Student: The target is a bacterial cytokinin riboside 5'-monophosphate phosphoribohydrolase: MDKQTTITLKKVCVYCASSDQCDQVYKEAAFEVGSQLAKNGVSIVYGGSSSGLMGSLADGAIKHGGKITGILPEFLNSVERVHTGLDDLIFVKDLHERKRLMIEGVDGVVSLPGGTGTFEELLEAMTWKRLGLYLNPIILVNTKNYFEPLIQLIEKAITERFLTPDQRQIFKIINFPGELISILKNNN

The starting design is a 92-residue minibinder: MTPLERYLARLNARGAITDRERAYLTALWRRLDRRRDRIERPAVDAGRPPSPRDQARIDALLRKMSRVAVVLNKGRKVDRERRARGGGPPRR

Predicted complex (target, then binder):
Amino acid sequence: MDKQTTITLKKVCVYCASSDQCDQVYKEAAFEVGSQLAKNGVSIVYGGSSSGLMGSLADGAIKHGGKITGILPEFLNSVERVHTGLDDLIFVKDLHERKRLMIEGVDGVVSLPGGTGTFEELLEAMTWKRLGLYLNPIILVNTKNYFEPLIQLIEKAITERFLTPDQRQIFKIINFPGELISILKNNN
Amino acid sequence: MTPLERYLARLNARGAITDRERAYLTALWRRLDRRRDRIERPAVDAGRPPSPRDQARIDALLRKMSRVAVVLNKGRKVDRERRARGGGPPRR
């Protein structure tokens, strides 16, 4: 019969920037996200860089013995500071395959701040969830209210009827990394 | 192909690396990264891109660092897989 089994939190993907020039508070939040996931036995899939928020995320996870996998397009191999401490490094042919493989089989999507590459990844995950192709949480780590303009744009889309009001529930927002594990485990 | 490139290719083909090899490669990666940073830092501080010559030097260092990272990551994966097998009975 259709008995529901609670899925344990085993694996998440994290979208974030590799830029080194951002405010240190963003890097600190990324490090703490990596730490929180590792301390709770949650493996991480991410972009594979040792730079910026990506590097901070990976370093936080590694410090606490966490499993971390990098997925890097082959064309970025010669221009990224590829991280040296990963448990797995997977090269893919293009950005479409990277996005597909990053979200495959994960129990949650976590977005830290970033630029257009991060926004593209986040919005694709949201679209998959809207269409019923991805069913797990999407969490925005809203350090310094970084995502407030995006949230307002989505709310505008609802007001203008490009999205329905129930679609505001596609993602959840936290302000501090310490909230992450409880919100990922929240049985919606 | 340089002697370093041949060495890295051999280690990558082997997969597992010794603690001595890991220590050497880790130190090498750090030295390359420090050199890359020294070349890049004046341009970063000025808020502009490196000169074409400096960019070429940075790119060459990043390529070498990437080859080192691949060997280190593969070695870590092999070590983790060995620990997982050593803790359990044969699979049916």
């Amino acid at each position: 019969m259709d008995k529901q089994t609670t899925i344990t939190l085993k694996k998440v993907c994290v979208y974030c920037a590799s830029s080194d020039q951002c405010d240190q508070v963003y890097k600190e939040a990324a490090f703490e996200v990596g730490s929180q996931l590792a301390k709770n036995g949650v493996s991480i899939v991410y972009g594979g860089s040792s730079s910026g928020l990506m590097g901070s995320l990976a370093d936080g996870a590694i410090k606490h013995g966490g499993k971390i996998t990098g997925i890097l397009p082959e064309f970025l191999n010669s221009v990224e500071r590829v991280h040296t401490g990963l448990d797995d490094l997977i090269f893919v042919k293009d950005l479409h395959e990277r996005k597909r493989l990053m979200i495959e089989g994960v129990d949650g999507v976590v977005s830290l701040p970033g630029g257009t590459g991060t926004f593209e990844e986040l919005l694709e995950a949201m679209t998959w969830k809207r269409l019923g192709l991805y069913l797990n949480p999407i969490i925005l780590v809203n350090t310094k209210n970084y995502f407030e303009p995006l949230i307002q744009l989505i709310e505008k889309a609802i007001t203008e009827r490009f999205l329905t009001p129930d679609q505001r529930q596609i993602f959840k927002i936290i302000n501090f990394p310490g909230e992450l594990i409880s919100i990922l485990k929240n049985n919606n | 192909m340089t002697p370093l490139e041949r060495y890295l290719a051999r280690l990558n083909a082997r997969g597992a690396i010794t603690d001595r090899e890991r220590a050497y490669l880790t130190a090498l990666w750090r030295r390359l990264d420090r050199r890359r940073d020294r070349i890049e830092r004046p341009a970063v501080d000025a808020g502009r891109p490196p000169s074409p010559r400096d960019q070429a030097r940075i790119d060459a260092l990043l390529r070498k660092m990437s080859r080192v990272a691949v060997v280190l990551n593969k070695g870590r994966k092999v070590d983790r897989e060995r620990r997982a097998r050593g803790g359990g009975p044969p699979r049916r």

Where do they meet?

Tutor: The binder's third helix lies along target residues N77 to F91, mostly a loop leading into a strand. Its second helix reaches target R81 and T84. The structures are modeled, so every binding effect is a prediction rather than a measurement.

Student: Binder S66, on the third helix, hydrogen-bonds to target N77, including its backbone. Is S66N going to bind worse?

Tutor: No, it is predicted to bind better, and becomes the baseline. N66 keeps those bonds, adds others to the backbone of target E80 and V82, and rests against V82. The longer amide probably reaches groups that serine cannot. Binder D59 also settles against target S78.

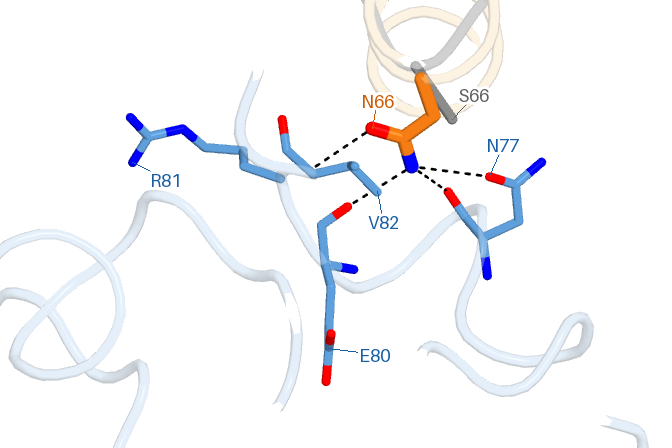
S66N beside target N77, E80, R81 and V82, with the old side chain gray, the new one orange and target residues blue. Each close-up shows one of several predicted models, with close polar atoms joined by dashes; only those that persist from model to model count as bonds in the text.

Student: Binder W29, on the second helix, touches target T84. Does W29F give better affinity than the baseline?

Tutor: No, poorer predicted affinity. F29 touches target R81 and T84, but binder R36 stops packing against R81. The larger ring may fill this space better.

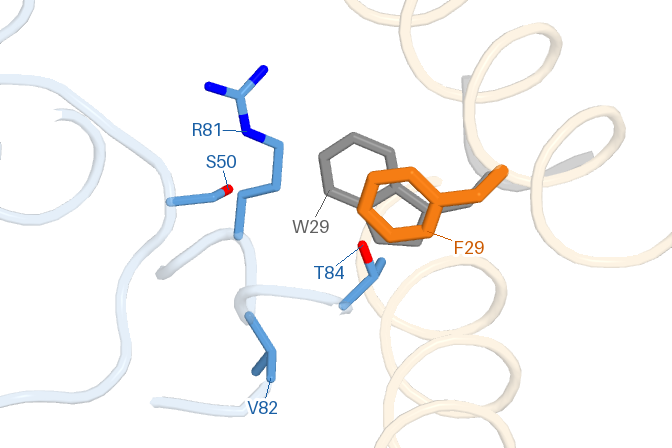
W29F with target S50, R81, V82 and T84.

Student: Binder N73 hydrogen-bonds to the backbone of target H83 and L86, and contacts T84 and L86. Does N73D leave affinity intact?

Tutor: No, predicted affinity drops sharply, and no reliable bound arrangement emerges. A negative charge is probably costly beside backbone carbonyls and target D88.

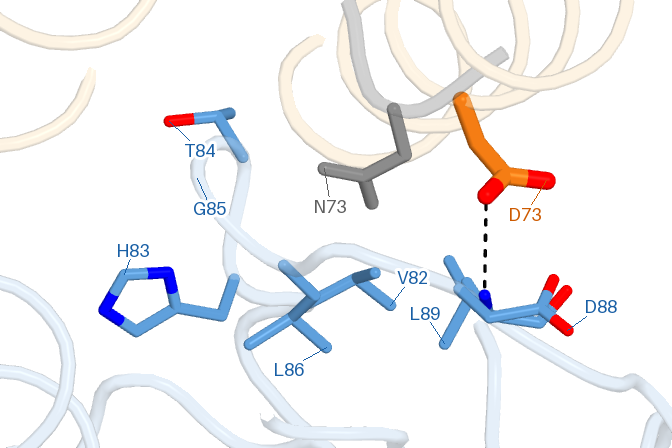
N73D with target H83, T84, L86 and D88.

Student: Does N73M, replacing that same backbone-bonding amide, make a weaker binder?

Tutor: Yes, weaker in the prediction. M73 lies against target L86, D88 and L89 without the hydrogen bonds. Binder R76 gains a bond to the target's T84 backbone, but binder K77 loses its packing against D88. Methionine may be too long here.

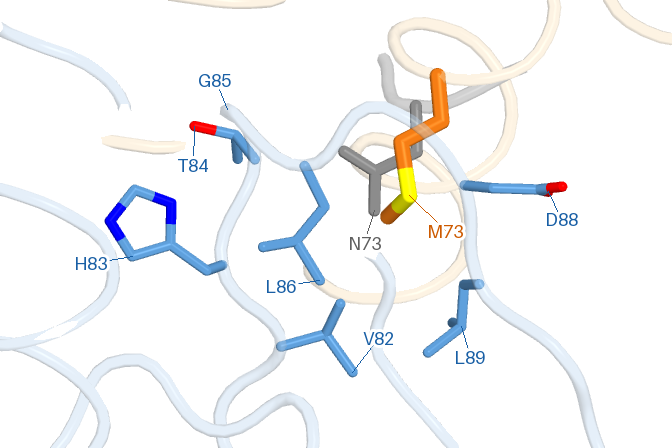
N73M with target T84, L86, D88 and L89.

Student: Binder A69 sits against target V82 and T84. Is A69H a gain or a loss for binding?

Tutor: Seemingly a large loss, with no convincing complex predicted. The helix probably runs too close to the loop to admit a ring.

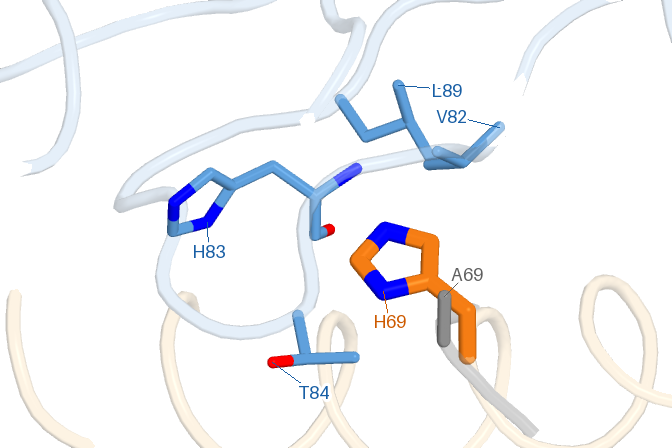
A69H laid onto the baseline's pose, with target V82, H83, T84 and L89.

Student: Binder V70 touches target F91. True or false: V70T would outperform the baseline.

Tutor: False, it is expected to underperform. T70 has no lasting target contact. Binder R80 picks up target K67, while binder R36 and D59 lose packing. Threonine is about valine's size, so its hydroxyl likely makes it a poorer partner for the aromatic ring.

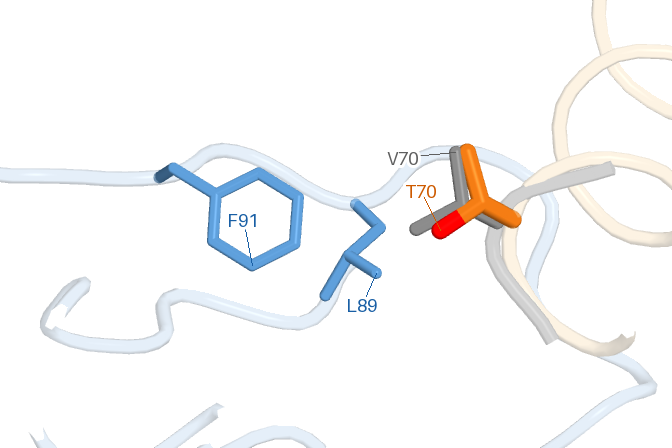
V70T with target L89 and F91.

Student: Binder D79, on the third helix, makes no consistent target contact. Is D79E going to bind worse?

Tutor: No, about equally by prediction, so D79 stays. E79 doesn't engage the target either, and its charge is the same.

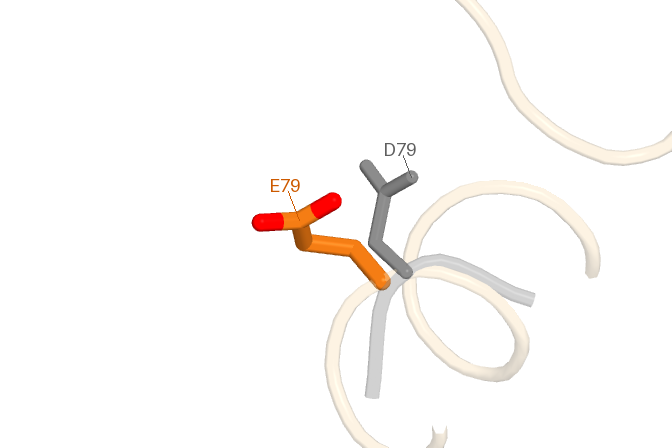
D79E, with no target residue near enough to draw.

Student: Binder M65 only grazes target R81. Does M65W improve on the baseline's affinity?

Tutor: No, computed affinity is far poorer, and the binder finds no dependable placement. Methionine's light contact apparently doesn't mean there is room for a rigid indole.

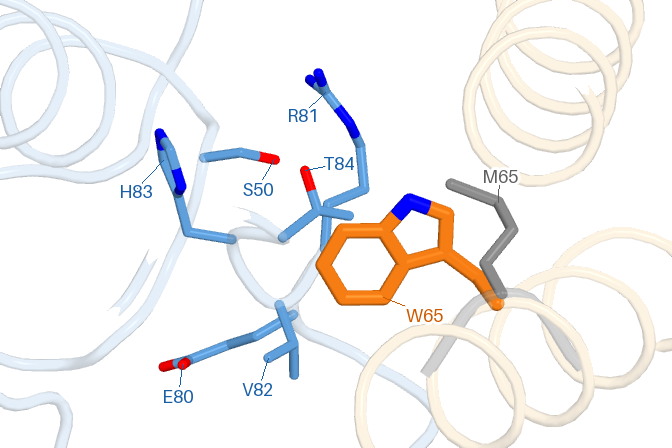
M65W laid onto the baseline's pose, with target S50 and E80 through T84.

Student: Binder L62 nestles against target S78, V79 and R81. Does L62R leave affinity intact?

Tutor: No, modeled affinity drops. R62 keeps S78 and V79 and hydrogen-bonds to the V79 backbone, but loses R81. Repulsion between the arginines may outweigh the new bond.

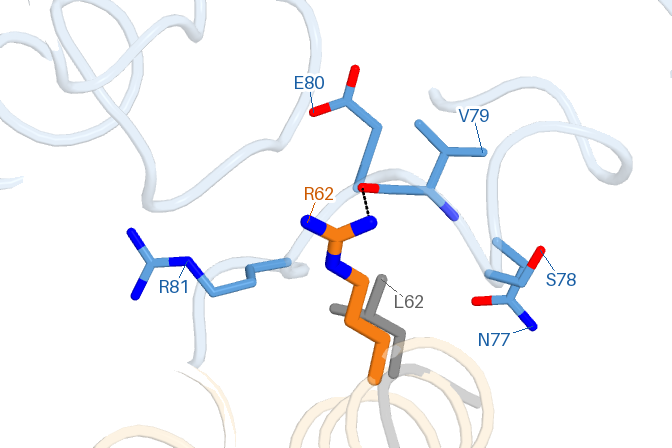
L62R with target S78, V79 and R81.

Student: Does L62W, at that same patch, weaken the binder?

Tutor: Yes, it is predicted to be much weaker, with no trustworthy docked structure. Taken with L62R, this suggests the patch suits a nonpolar side chain of moderate size.

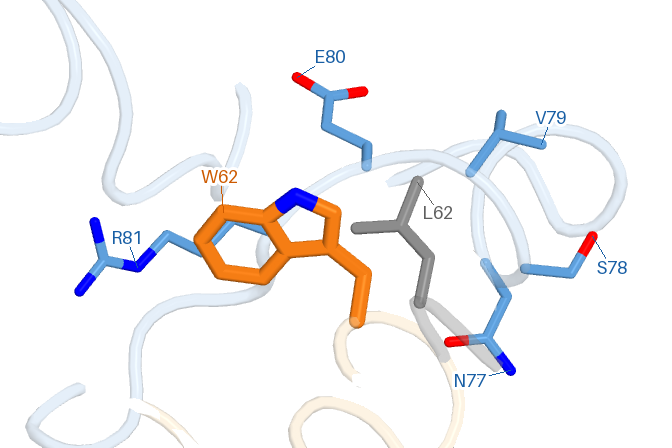
L62W with target S78, V79 and R81.

Student: Back at binder V70, beside target F91, is V70W a gain or a loss?

Tutor: A predicted loss. W70 reaches target L89 as well as F91, while binder R36 loses its packing against target R81. The bulk may nudge the binder out of position, so small and nonpolar seems the better fit.

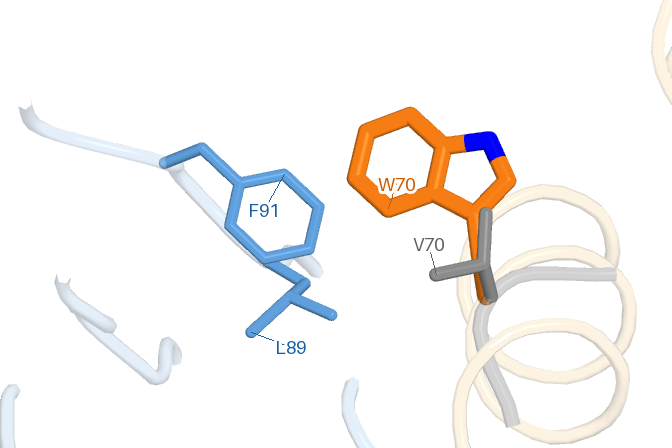
V70W with target L89 and F91.

Student: Binder R36, on the second helix, leans on target R81 despite their like charges. True or false: R36E would outperform the baseline.

Tutor: False, it is predicted to underperform. E36 forms a salt bridge with R81, and binder R76 gains packing against target L86 and D87, while binder D59 slips off target S78. These contacts don't readily explain the loss.

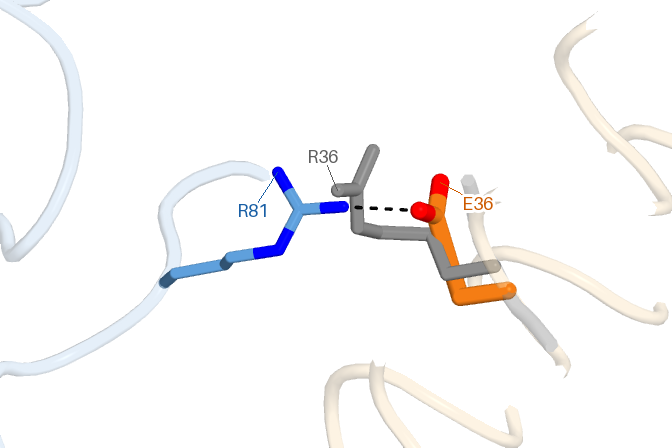
R36E with target R81.

Student: Binder R76 touches target G85, hydrogen-bonds to its backbone and forms a salt bridge with D87. Is R76N going to bind worse?

Tutor: No, better in the prediction, so R76N joins S66N in the baseline. N76 bonds to the backbone of target T84 and L86 and rests against L86. Binder R80 gains target K67, though binder R36 and D59 lose packing. A short amide gripping the backbone may be worth more than a flexible salt bridge.

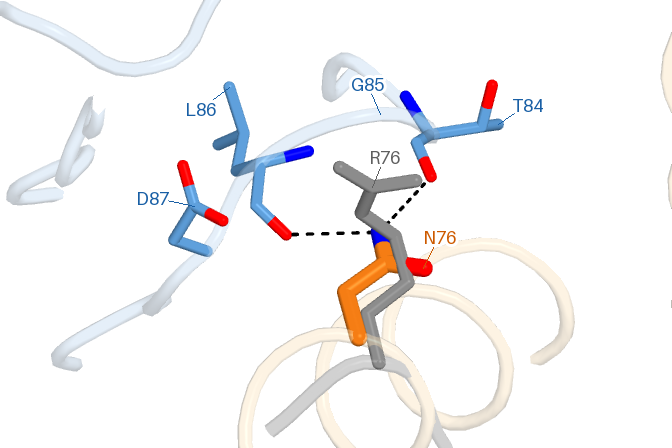
R76N with target T84, G85, L86 and D87.

Student: Binder D59 now just brushes target S78. Does D59E give better affinity than the baseline?

Tutor: Yes, better computed affinity, and the mutation is carried forward. E59 still only skims S78, so the contacts leave the gain unexplained.

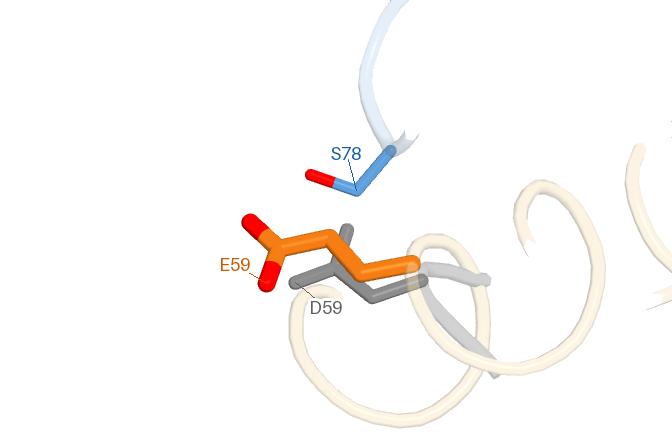
D59E with target S78.

Student: Binder G87 lies in a loop without stable target contact. Does G87L leave affinity intact?

Tutor: Yes, predicted affinity is intact, presumably because leucine finds no partner there either. The baseline keeps glycine.

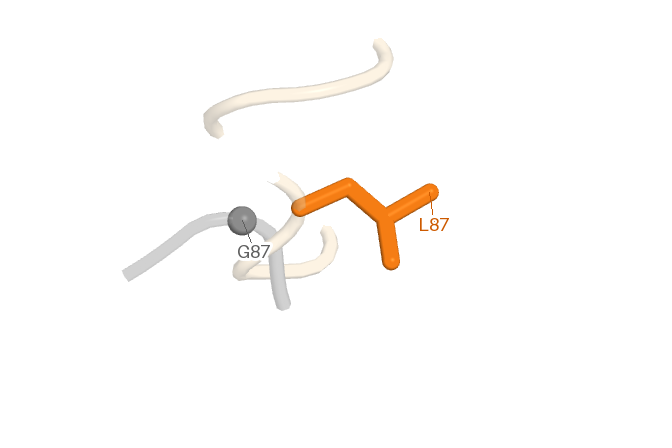
G87L, with no target residue near enough to draw.

Student: Binder N73 now bonds to the backbone of target H83, G85 and L86, and touches T84 and L86. Does N73V make a weaker binder?

Tutor: Not weaker; it is predicted to be stronger, and is kept. V73 gives up those bonds and fits against target T84, L86 and D88. Given aspartate and methionine, compact and uncharged seems to be what suits this spot. Binder N76 may also make the lost bonds dispensable, but no variant tests valine without it.

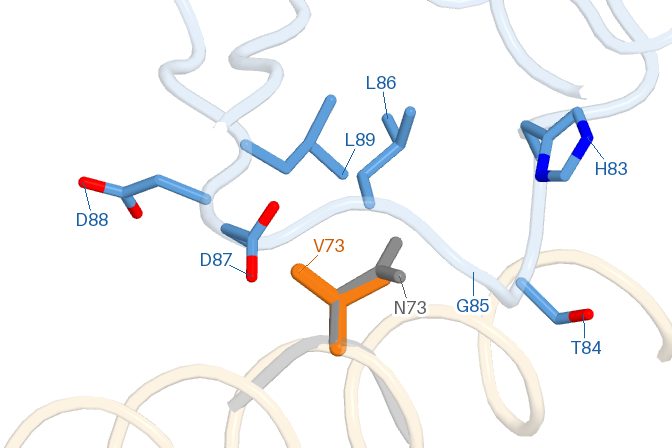
N73V with target H83, T84, G85, L86 and D88.

Student: Which design is best overall?

Tutor: D59E+S66N+N73V+R76N, which is predicted to bind far better than the start and has a confidently modeled interface: MTPLERYLARLNARGAITDRERAYLTALWRRLDRRRDRIERPAVDAGRPPSPRDQARIEALLRKMNRVAVVLVKGNKVDRERRARGGGPPRR

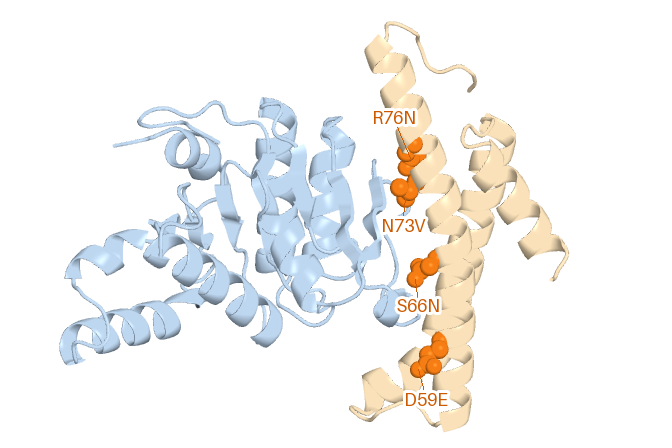
The final complex, target pale blue and binder pale orange, with the side chains of D59E+S66N+N73V+R76N as orange spheres.

Student: What does this target want from a binder?

Tutor: The predictions favor a helix lying close along the target's loop, with asparagines at binder positions 66 and 76 hydrogen-bonding to its backbone. Alongside them, they favor nonpolar side chains of modest size: binder L62 against target S78, V79 and R81, A69 against V82, V70 against F91, and V73 against T84 and L86. They also prefer tryptophan to phenylalanine at binder position 29, and glutamate to aspartate at 59. Binder D33, K77 and R80 form modeled salt bridges with target R81, D88 and D87 respectively, though no variant tests them.

On the binder, the predictions disfavor bulky rings at 62, 65, 69 and 70, arginine at 62, threonine at 70, aspartate or methionine at 73, and glutamate at 36, despite the salt bridge it adds.